Biochemist: A phenylalanine on a target helix catches my eye, with binder side chains gathered around it. The target is FMN-dependent NADH:quinone oxidoreductase from Acidobacterium capsulatum: MLTLLRLDSSPLETSVSRALTDEFVAAWKAAHPDGVVIVRDLTLAPPPPVDAVWIGACFTPPPQRTAEQNDRLALSDAFLEELERADEYAIGVAMHNFSIPAVLKLWIDQVVRVGRTFAYSDGRPQGLLQGKKATILAATGGVYSAGTPAEGMNFLDPYLKTVLGFLGVRDIQVVTAGGTSQLRNPDVDREAFLEPVLQRVRETAA

The starting minibinder has 85 residues: GFLEEIAKAEDLLASVAGNEKAEAAIDKLISGMYEDWQAYMKVYEENGPKMTKEEMKAEQEKLDAKVEAKVEKIKEVAKEAKASQ

Predicted starting complex, target first:
Amino acid sequence: MLTLLRLDSSPLETSVSRALTDEFVAAWKAAHPDGVVIVRDLTLAPPPPVDAVWIGACFTPPPQRTAEQNDRLALSDAFLEELERADEYAIGVAMHNFSIPAVLKLWIDQVVRVGRTFAYSDGRPQGLLQGKKATILAATGGVYSAGTPAEGMNFLDPYLKTVLGFLGVRDIQVVTAGGTSQLRNPDVDREAFLEPVLQRVRETAA
Amino acid sequence: GFLEEIAKAEDLLASVAGNEKAEAAIDKLISGMYEDWQAYMKVYEENGPKMTKEEMKAEQEKLDAKVEAKVEKIKEVAKEAKASQ
């Protein structure tokens, strides 16, 4: 039995990244009828920023933590349990200001933990999320793909690949719906516009 | 504590910026400090409910000694790097 973690970070009802992620999850469930999907929608309960108490708690042995330290780590611990339990991750992300949404960055800060998602071994850091597969379902208003003039302004999927790779996730696929600003034009048929990328999403989920 | 010693080590790393050999040596020692801390945490993971106050103090002292020794080595590397400029 396989487990998929679905991570949503777009605040918009008409979100393209949510549409891609919906399609991925549907195709994944069809391919894995006994599979389990864990849903973490970061827009419903955004994580807080990490603070000094949180950092101190991470470096304190669990039997020695204060009640405040335990409370501060509770959400992070829940996120880690989701990451450790899941075999695959589906990460829906819309580009905000050339990078990931702020709420996704808050989640990242909560899950990058020494001794839990990465550890030092042989004089270097090494990721602990081994054997995991990730699919990034990305939406961008403009076109930032490799080989285009705007490629150097893209800090979305390269950033996520860096973080996931640091944590040990090296099997990463990216499916991007670029140029979604065109959907503001009422003459553009949304279904026809998205179908090519939705087909790529279905193929990636198989 | 451990975080204070890491901060000292990072200040020393910054003090040799541009000296790639010294940076690499200090980076490796900082990684070793984290390895010391991980071993310390592992004792609690393996024995936590059964550890006495005396045992916890002894483990803390072992960690402190290892970490402080690495900070002293980092100081030596940084001193040598500055002298050879």
């Amino acid at each position: 039995m396989l487990t998929l973690l679905r991570l949503d970070s777009s605040p918009l009802e008409t979100s393209v990244s949510r549409a891609l992620t919906d399609e991925f999850v549907a195709a994944w469930k069809a391919a894995h009828p006994d599979g389990v999907v864990i849903v973490r929608d970061l827009t419903l309960a955004p994580p807080p920023p990490v603070d000094a108490v949180w950092i101190g708690a991470c470096f304190t042995p669990p039997p020695q933590r204060t009640a405040e330290q335990n409370d501060r780590l509770a959400l992070s611990d829940a996120f880690l349990e989701e990451l450790e339990r899941a075999d695959e991750y589906a990460i829906g992300v819309a580009m905000h200001n050339f990078s990931i949404p702020a709420v996704l960055k808050l989640w990242i800060d909560q899950v990058v933990r020494v001794g839990r998602t990465f550890a030092y071994s042989d004089g270097r850091p090494q990721g602990l999320l081994q054997g995991k597969k990730a699919t990034i379902l990305a939406a961008t208003g403009g076109v930032y793909s490799a080989g285009t003039p705007a490629e150097g302004m893209n800090f979305l999927d390269p950033y996520l690949k860096t973080v996931l790779g640091f944590l040990g996730v090296r099997d990463i696929q990216v499916v991007t719906a670029g140029g979604t600003s065109q959907l503001r034009n009422p003459d553009v048929d949304r279904e026809a516009f998205l179908e090519p990328v939705l087909q790529r999403v279905r193929e990636t989920a198989a | 504590g451990f975080l204070e010693e890491i901060a000292k080590a990072e200040d020393l790393l910054a003090s040799v910026a541009g000296n790639e050999k010294a940076e690499a040596a200090i980076d490796k020692l900082i990684s070793g400090m984290y390895e010391d801390w991980q071993a310390y945490m592992k004792v609690y993971e393996e024995n936590g409910p059964k550890m006495t106050k005396e045992e916890m103090k002894a483990e803390q002292e072992k960690l402190d000694a290892k970490v402080e020794a690495k900070v002293e080595k980092i100081k030596e590397v940084a001193k040598e790097a500055k002298a050879s400029q």

Structural biologist: That is target F59, which meets binder F2, L3, Y34 and W37. The binder's second helix also reaches target Y120 and P61. Every structure and binding effect here is computed, with nothing measured. Each round starts from the best design so far, and its mutations stay only if they improve on it.

Biochemist: How would you classify Y to M at position 34, Y to F at 40 and N to E at 47?

Structural biologist: Affinity-reducing, by prediction. M34 keeps target F59 and Y120 and adds V114, F40 still meets target P61, and position 47 makes no lasting contact. Losing the ring at 34 may matter, but that mutation isn't isolated.

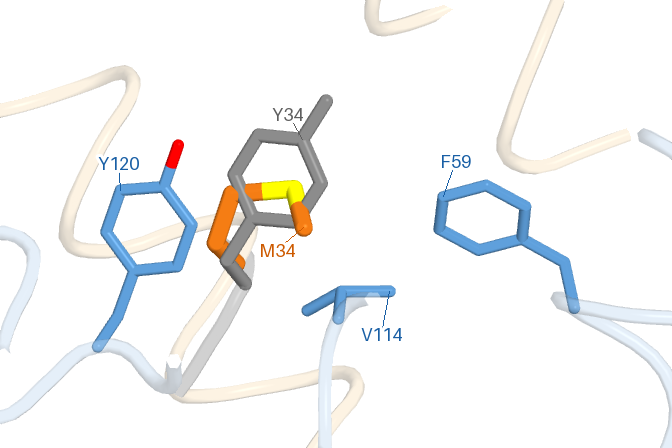
Y to M at position 34, old side chain gray and new orange, with target F59, V114 and Y120 in blue. Dashes in these pictures mark polar contacts in a single prediction; a bond that most other predictions lack is treated as absent in the text.

Biochemist: Do D to N at position 27 and P to K at 49 push affinity up or down?

Structural biologist: Neither direction, the prediction suggests. Neither position steadily touches the target before or after, which may explain why changing their charges matters little.

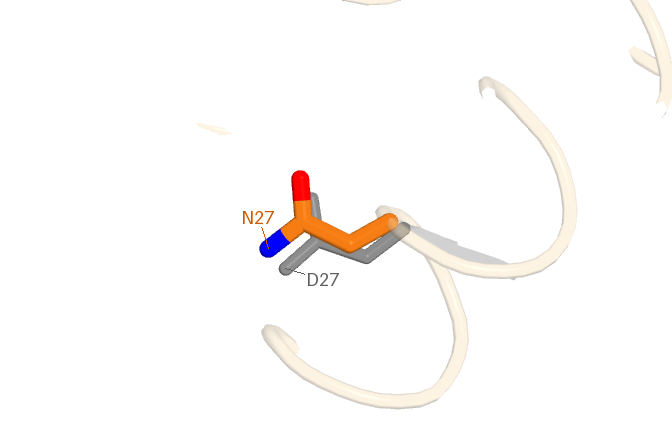
D to N at position 27, with no target residue near enough to draw.

Biochemist: Is binding impaired by F to V at position 2, Y to T at 34 and Q to V at 38?

Structural biologist: Yes, predicted binding is severely impaired, and the binder can't be placed reliably. F2 and Y34 normally cover target F59, while Q38 hydrogen-bonds to the backbone of target Y120. The shorter replacements probably can't reach as far, and valine's side chain cannot hydrogen-bond.

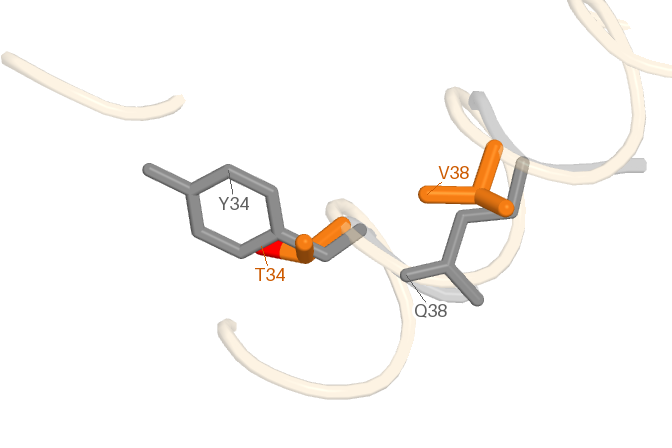
Q to V at position 38 and Y to T at 34, with the old binder overlaid on the new pose.

Biochemist: Would W to M at position 37, Y to S at 40 and M to Q at 56 leave this binder worse at holding the target, or better?

Structural biologist: Far worse, as modelled, with no trustworthy arrangement. W37 ordinarily lies against target F59 and V114 and hydrogen-bonds to the F59 backbone, a double role methionine is unlikely to fill. Serine also removes the ring facing target P61.

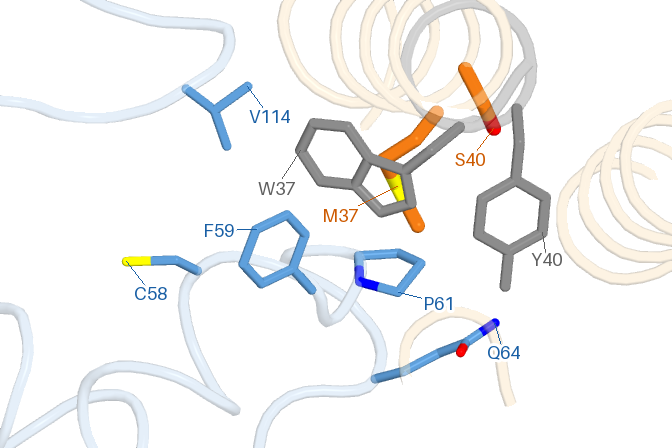
W to M at position 37 and Y to S at 40, with target F59, P61 and V114.

Biochemist: How do you class S to F at position 31, W to V at 37 and Q to V at 38?

Structural biologist: Strongly affinity-reducing in the prediction, and the binder's placement becomes uncertain. The original residues hydrogen-bond to the target backbone at G123, F59 and Y120, respectively. None of the new side chains can do that, a plausible shared cause.

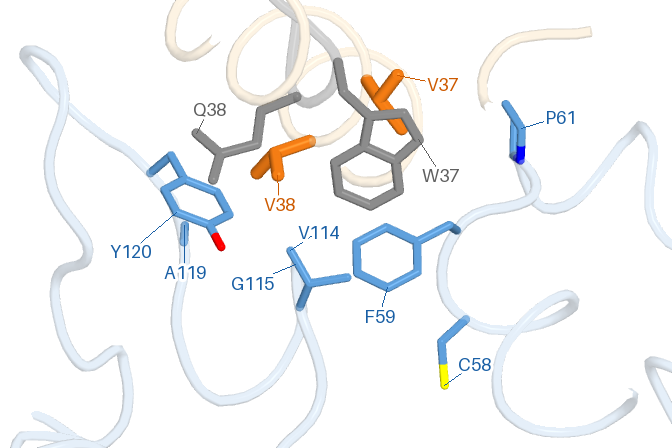
Q to V at position 38 and W to V at 37, with target F59, V114 and Y120.

Biochemist: Up or down for K to R at position 28, E to D at 55 and Q to D at 60?

Structural biologist: Up, by prediction, so all three carry forward. R28 brushes target D122 as well as G123, D60 grazes target Q64, and position 55 has no stable contact. Arginine may suit the acidic D122, but such faint contacts hardly explain the gain.

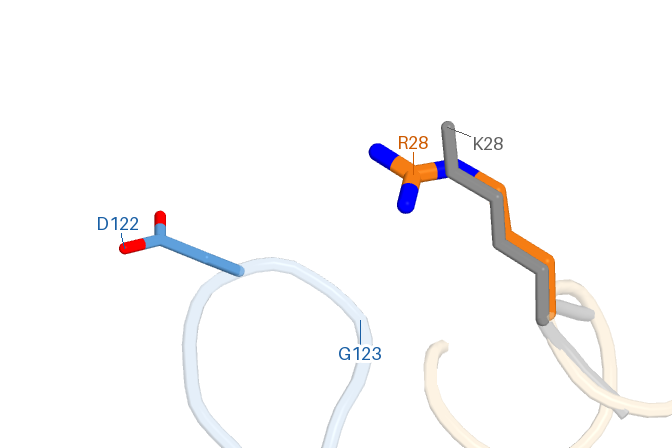
K to R at position 28, with target D122 and G123.

Biochemist: Does binding suffer with R to N at position 28, Y to M at 34 and Y to M at 44?

Structural biologist: Yes, it is predicted to. N28 no longer reaches target D122, and M44 loses target P63 and the hydrogen bond to Q64. M34 picks up target V114, while binder W37 loses both that contact and its backbone bond, so methionine may be disturbing its neighbor.

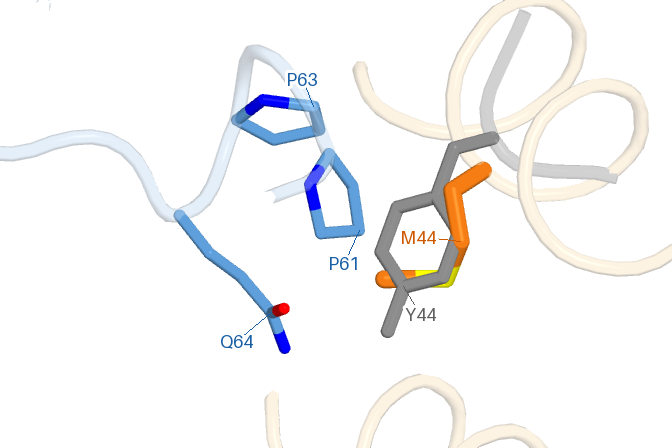
Y to M at position 44, with target P61, P63 and Q64.

Biochemist: Hypothetically, are W to V at position 37, M to V at 41 and M to F at 56 better or worse?

Structural biologist: Much worse, as computed, without a dependable pose. Valines probably can't fill the space W37 occupies against target F59, or M41 against target T60 and P61. The bulkier residue at 56 could contribute too.

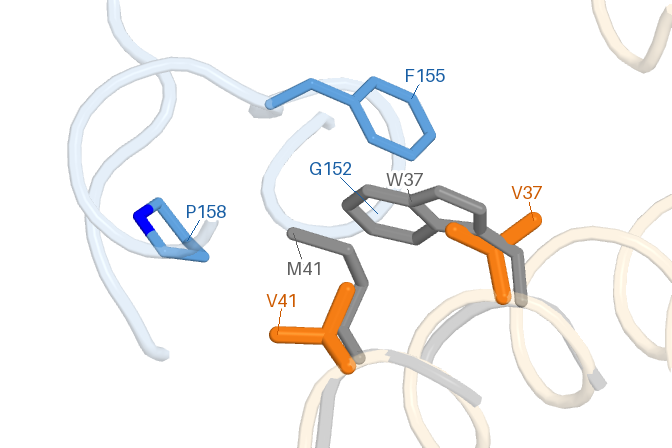
M to V at position 41 and W to V at 37, the old binder overlaid on the new pose, with target G152, F155 and P158.

Biochemist: Are Y to M at position 44 and M to V at 56 enhancing, reducing or neutral?

Structural biologist: Neutral for predicted affinity. M44 retains target P61 and Q64 but gives up P63 and the hydrogen bond, while V56 skims Q64. That bond looks dispensable, and the earlier loss involving M44 more likely arises at 28 or 34.

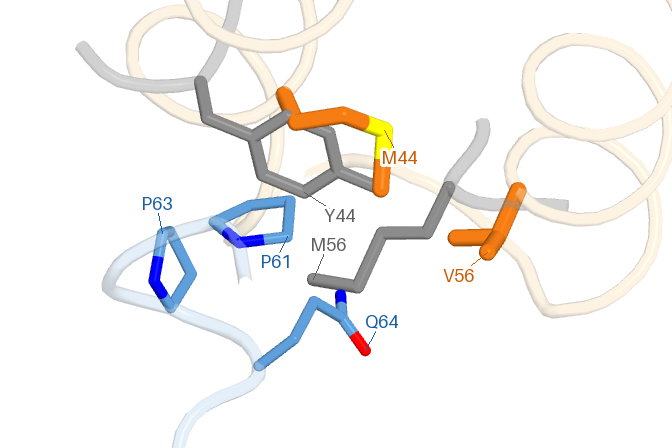
Y to M at position 44 and M to V at 56, with target P61, P63 and Q64.

Biochemist: Which way does affinity move with I to M at position 30, S to M at 31 and D to Q at 60?

Structural biologist: Down, in the model. M31 still lies against target Y120 and G123 but lacks serine's bond to the G123 backbone, and Q60 loses the light touch on target Q64. Position 30 has no steady contact. Methionine may be too bulky beside that target loop.

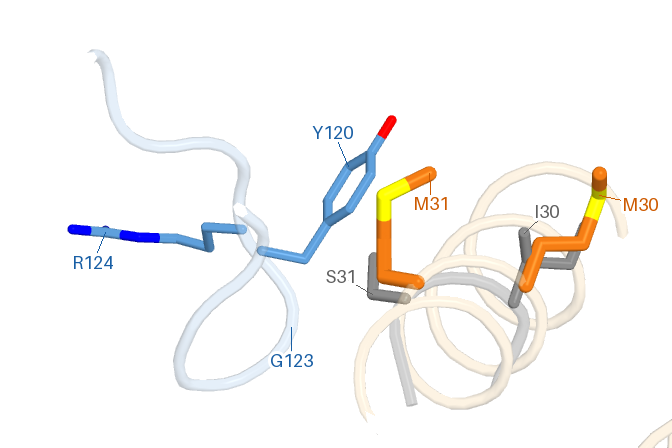
S to M at position 31 and I to M at 30, with target Y120, G123 and R124.

Biochemist: Is binding impaired by R to K at position 28, I to H at 30 and D to Q at 60?

Structural biologist: Yes, slightly, by prediction. The faint contacts of 28 and 60 disappear, while H30 grazes target Y120 and binder Y34 gains target V114. This undoes part of the earlier improvement, consistent with a modest contribution from R28 or D60.

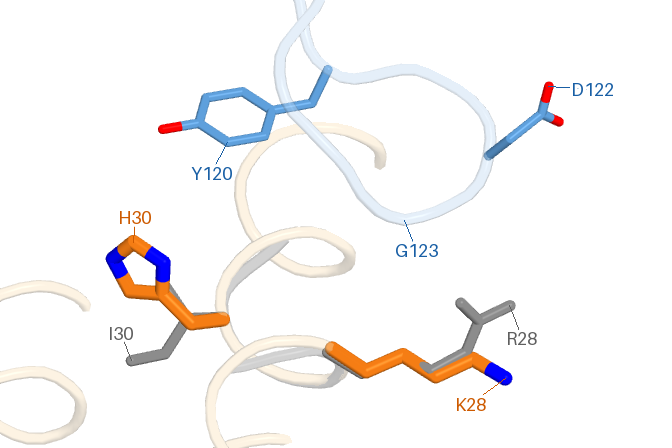
R to K at position 28 and I to H at 30, with target Y120, D122 and G123.

Biochemist: Would L to M at position 3, S to N at 31 and E to Q at 35 help or hurt?

Structural biologist: They hurt predicted binding badly, and the contacts don't explain it. M3 keeps target F59, N31 keeps the bond to target G123, and Q35 even adds one to the backbone of target D122. The lost negative charge is only one possibility.

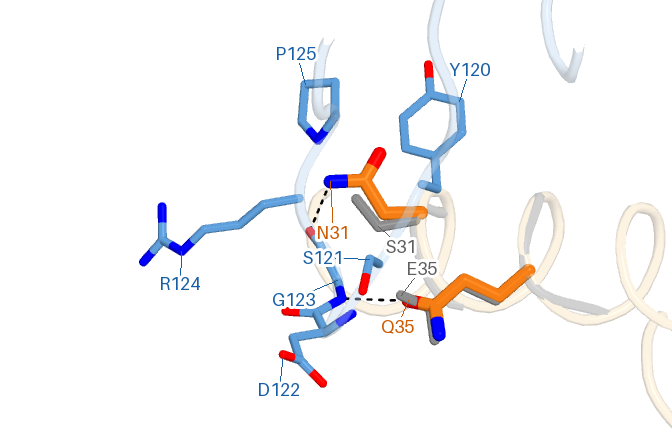
E to Q at position 35 and S to N at 31, with target Y120 through P125.

Biochemist: How would you classify D to N at position 36 with Y to F at 44?

Structural biologist: Slightly affinity-enhancing, by prediction, and both are kept. F44 preserves packing against target P61, P63 and Q64 without the hydrogen bond. Aromatic faces suit proline rings, so the hydroxyl seems unnecessary. N36 has no lasting contact but may share the credit.

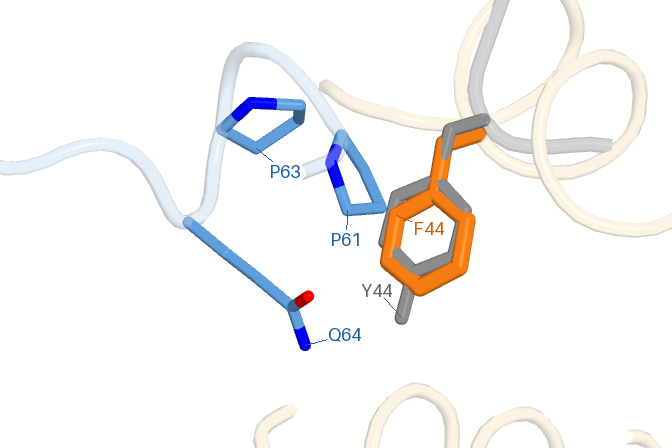
Y to F at position 44, with target P61, P63 and Q64.

Biochemist: What is your opinion of A to D at position 24, S to G at 31 and Y to F at 34: up or down?

Structural biologist: Up, as modelled, making this the best design so far. D24 forms a new salt bridge with target R124, which binder R28 now also touches despite their like charges. F34 retains target F59 and Y120, while G31 gives up serine's hydrogen bond. The salt bridge is a plausible cause, though it isn't tested alone.

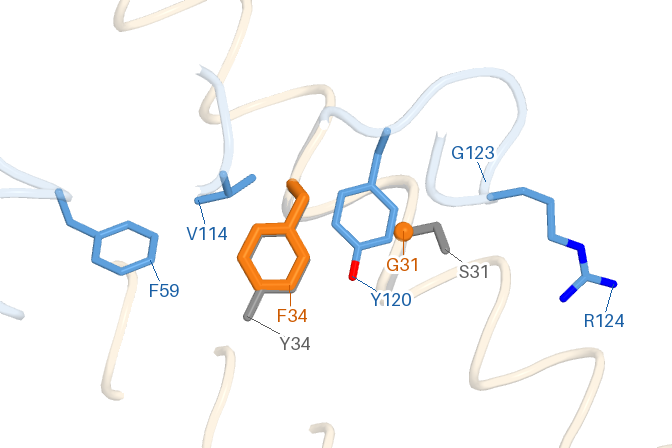
Y to F at position 34 and S to G at 31, with target F59, Y120 and R124.

Biochemist: Do D to A at position 24, G to M at 31 and F to Y at 34 impair binding?

Structural biologist: Yes, expected binding weakens. The D24 salt bridge to target R124 goes, while Y34 keeps the same packing partners. M31 presses more closely on target Y120 and G123, but that apparently doesn't compensate.

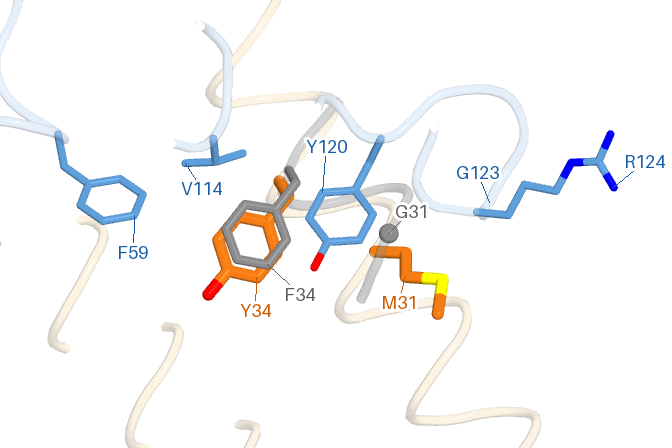
F to Y at position 34 and G to M at 31, with target F59, Y120 and G123.

Biochemist: Better or worse with F to I at position 34, E to N at 35 and M to V at 41?

Structural biologist: Far worse, by prediction. I34 loses target F59, N35 loses target S121 and D122, and V41 loses target T60. Binder D24's salt bridge also goes. The smaller side chains seem unable to span the site.

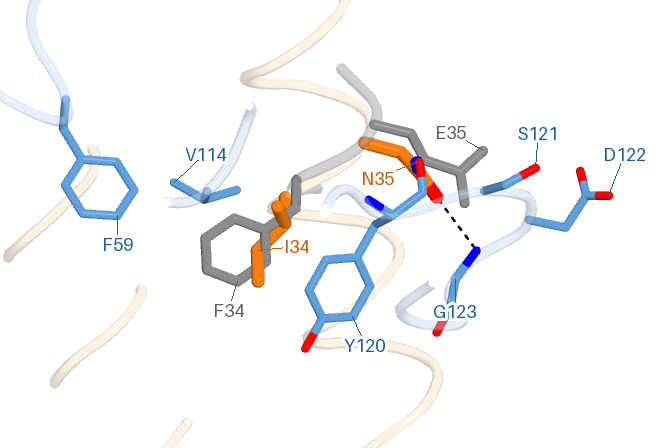
E to N at position 35 and F to I at 34, with target F59 and Y120 through G123.

Biochemist: How do you class F to V at position 34, E to R at 35 and Q to V at 38?

Structural biologist: Strongly affinity-reducing, as computed. V34 loses target F59, and positions 35 and 38 lose their bonds to the target backbone. A new salt bridge from binder R28 to target D122 apparently can't make up for that.

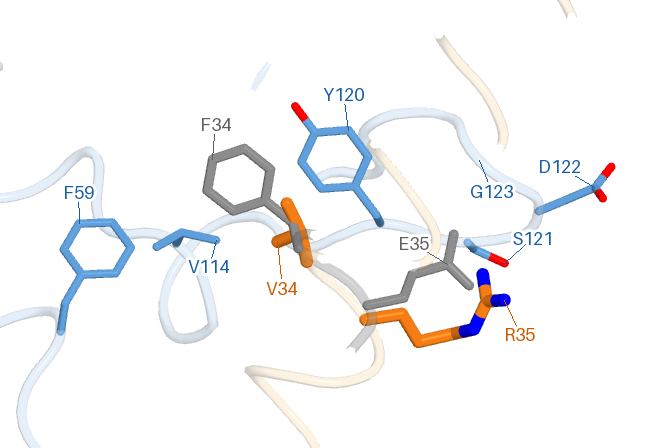
E to R at position 35 and F to V at 34, with target F59 and Y120 through G123.

Biochemist: Which design comes out best overall?

Structural biologist: The one carrying D24, R28, G31, F34, N36, F44, D55 and D60. Its predicted binding is far better than the starting design's, with a confidently modelled interface where binder D27 also pairs with target R124. Its sequence is: GFLEEIAKAEDLLASVAGNEKAEDAIDRLIGGMFENWQAYMKVFEENGPKMTKEDMKAEDEKLDAKVEAKVEKIKEVAKEAKASQ

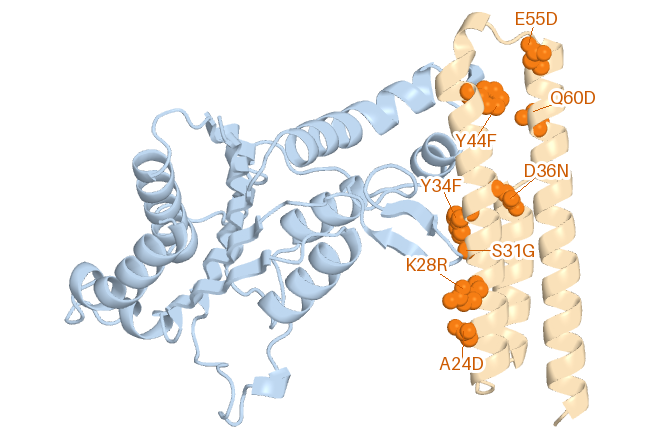
The whole final complex, target pale blue and binder pale orange, with side chains that differ from the start as orange spheres.

Biochemist: So what does this target want from a binder?

Structural biologist: The predictions favor hydrophobic cover for target F59, from binder F2, L3, W37 and an aromatic ring at 34 that also reaches target Y120. They favor keeping E35, W37 and Q38 to hydrogen-bond with the target backbone. The target's proline-rich stretch suits binder Y40, M41 and a nonpolar side chain at 44, while target R124 suits an acidic partner at 24.

They disfavor bulky residues at 31, losing the ring at 34, replacing E35, and shortening 37, 38 or 41 to valine. Because the mutations come in groups, each of these preferences remains an inference.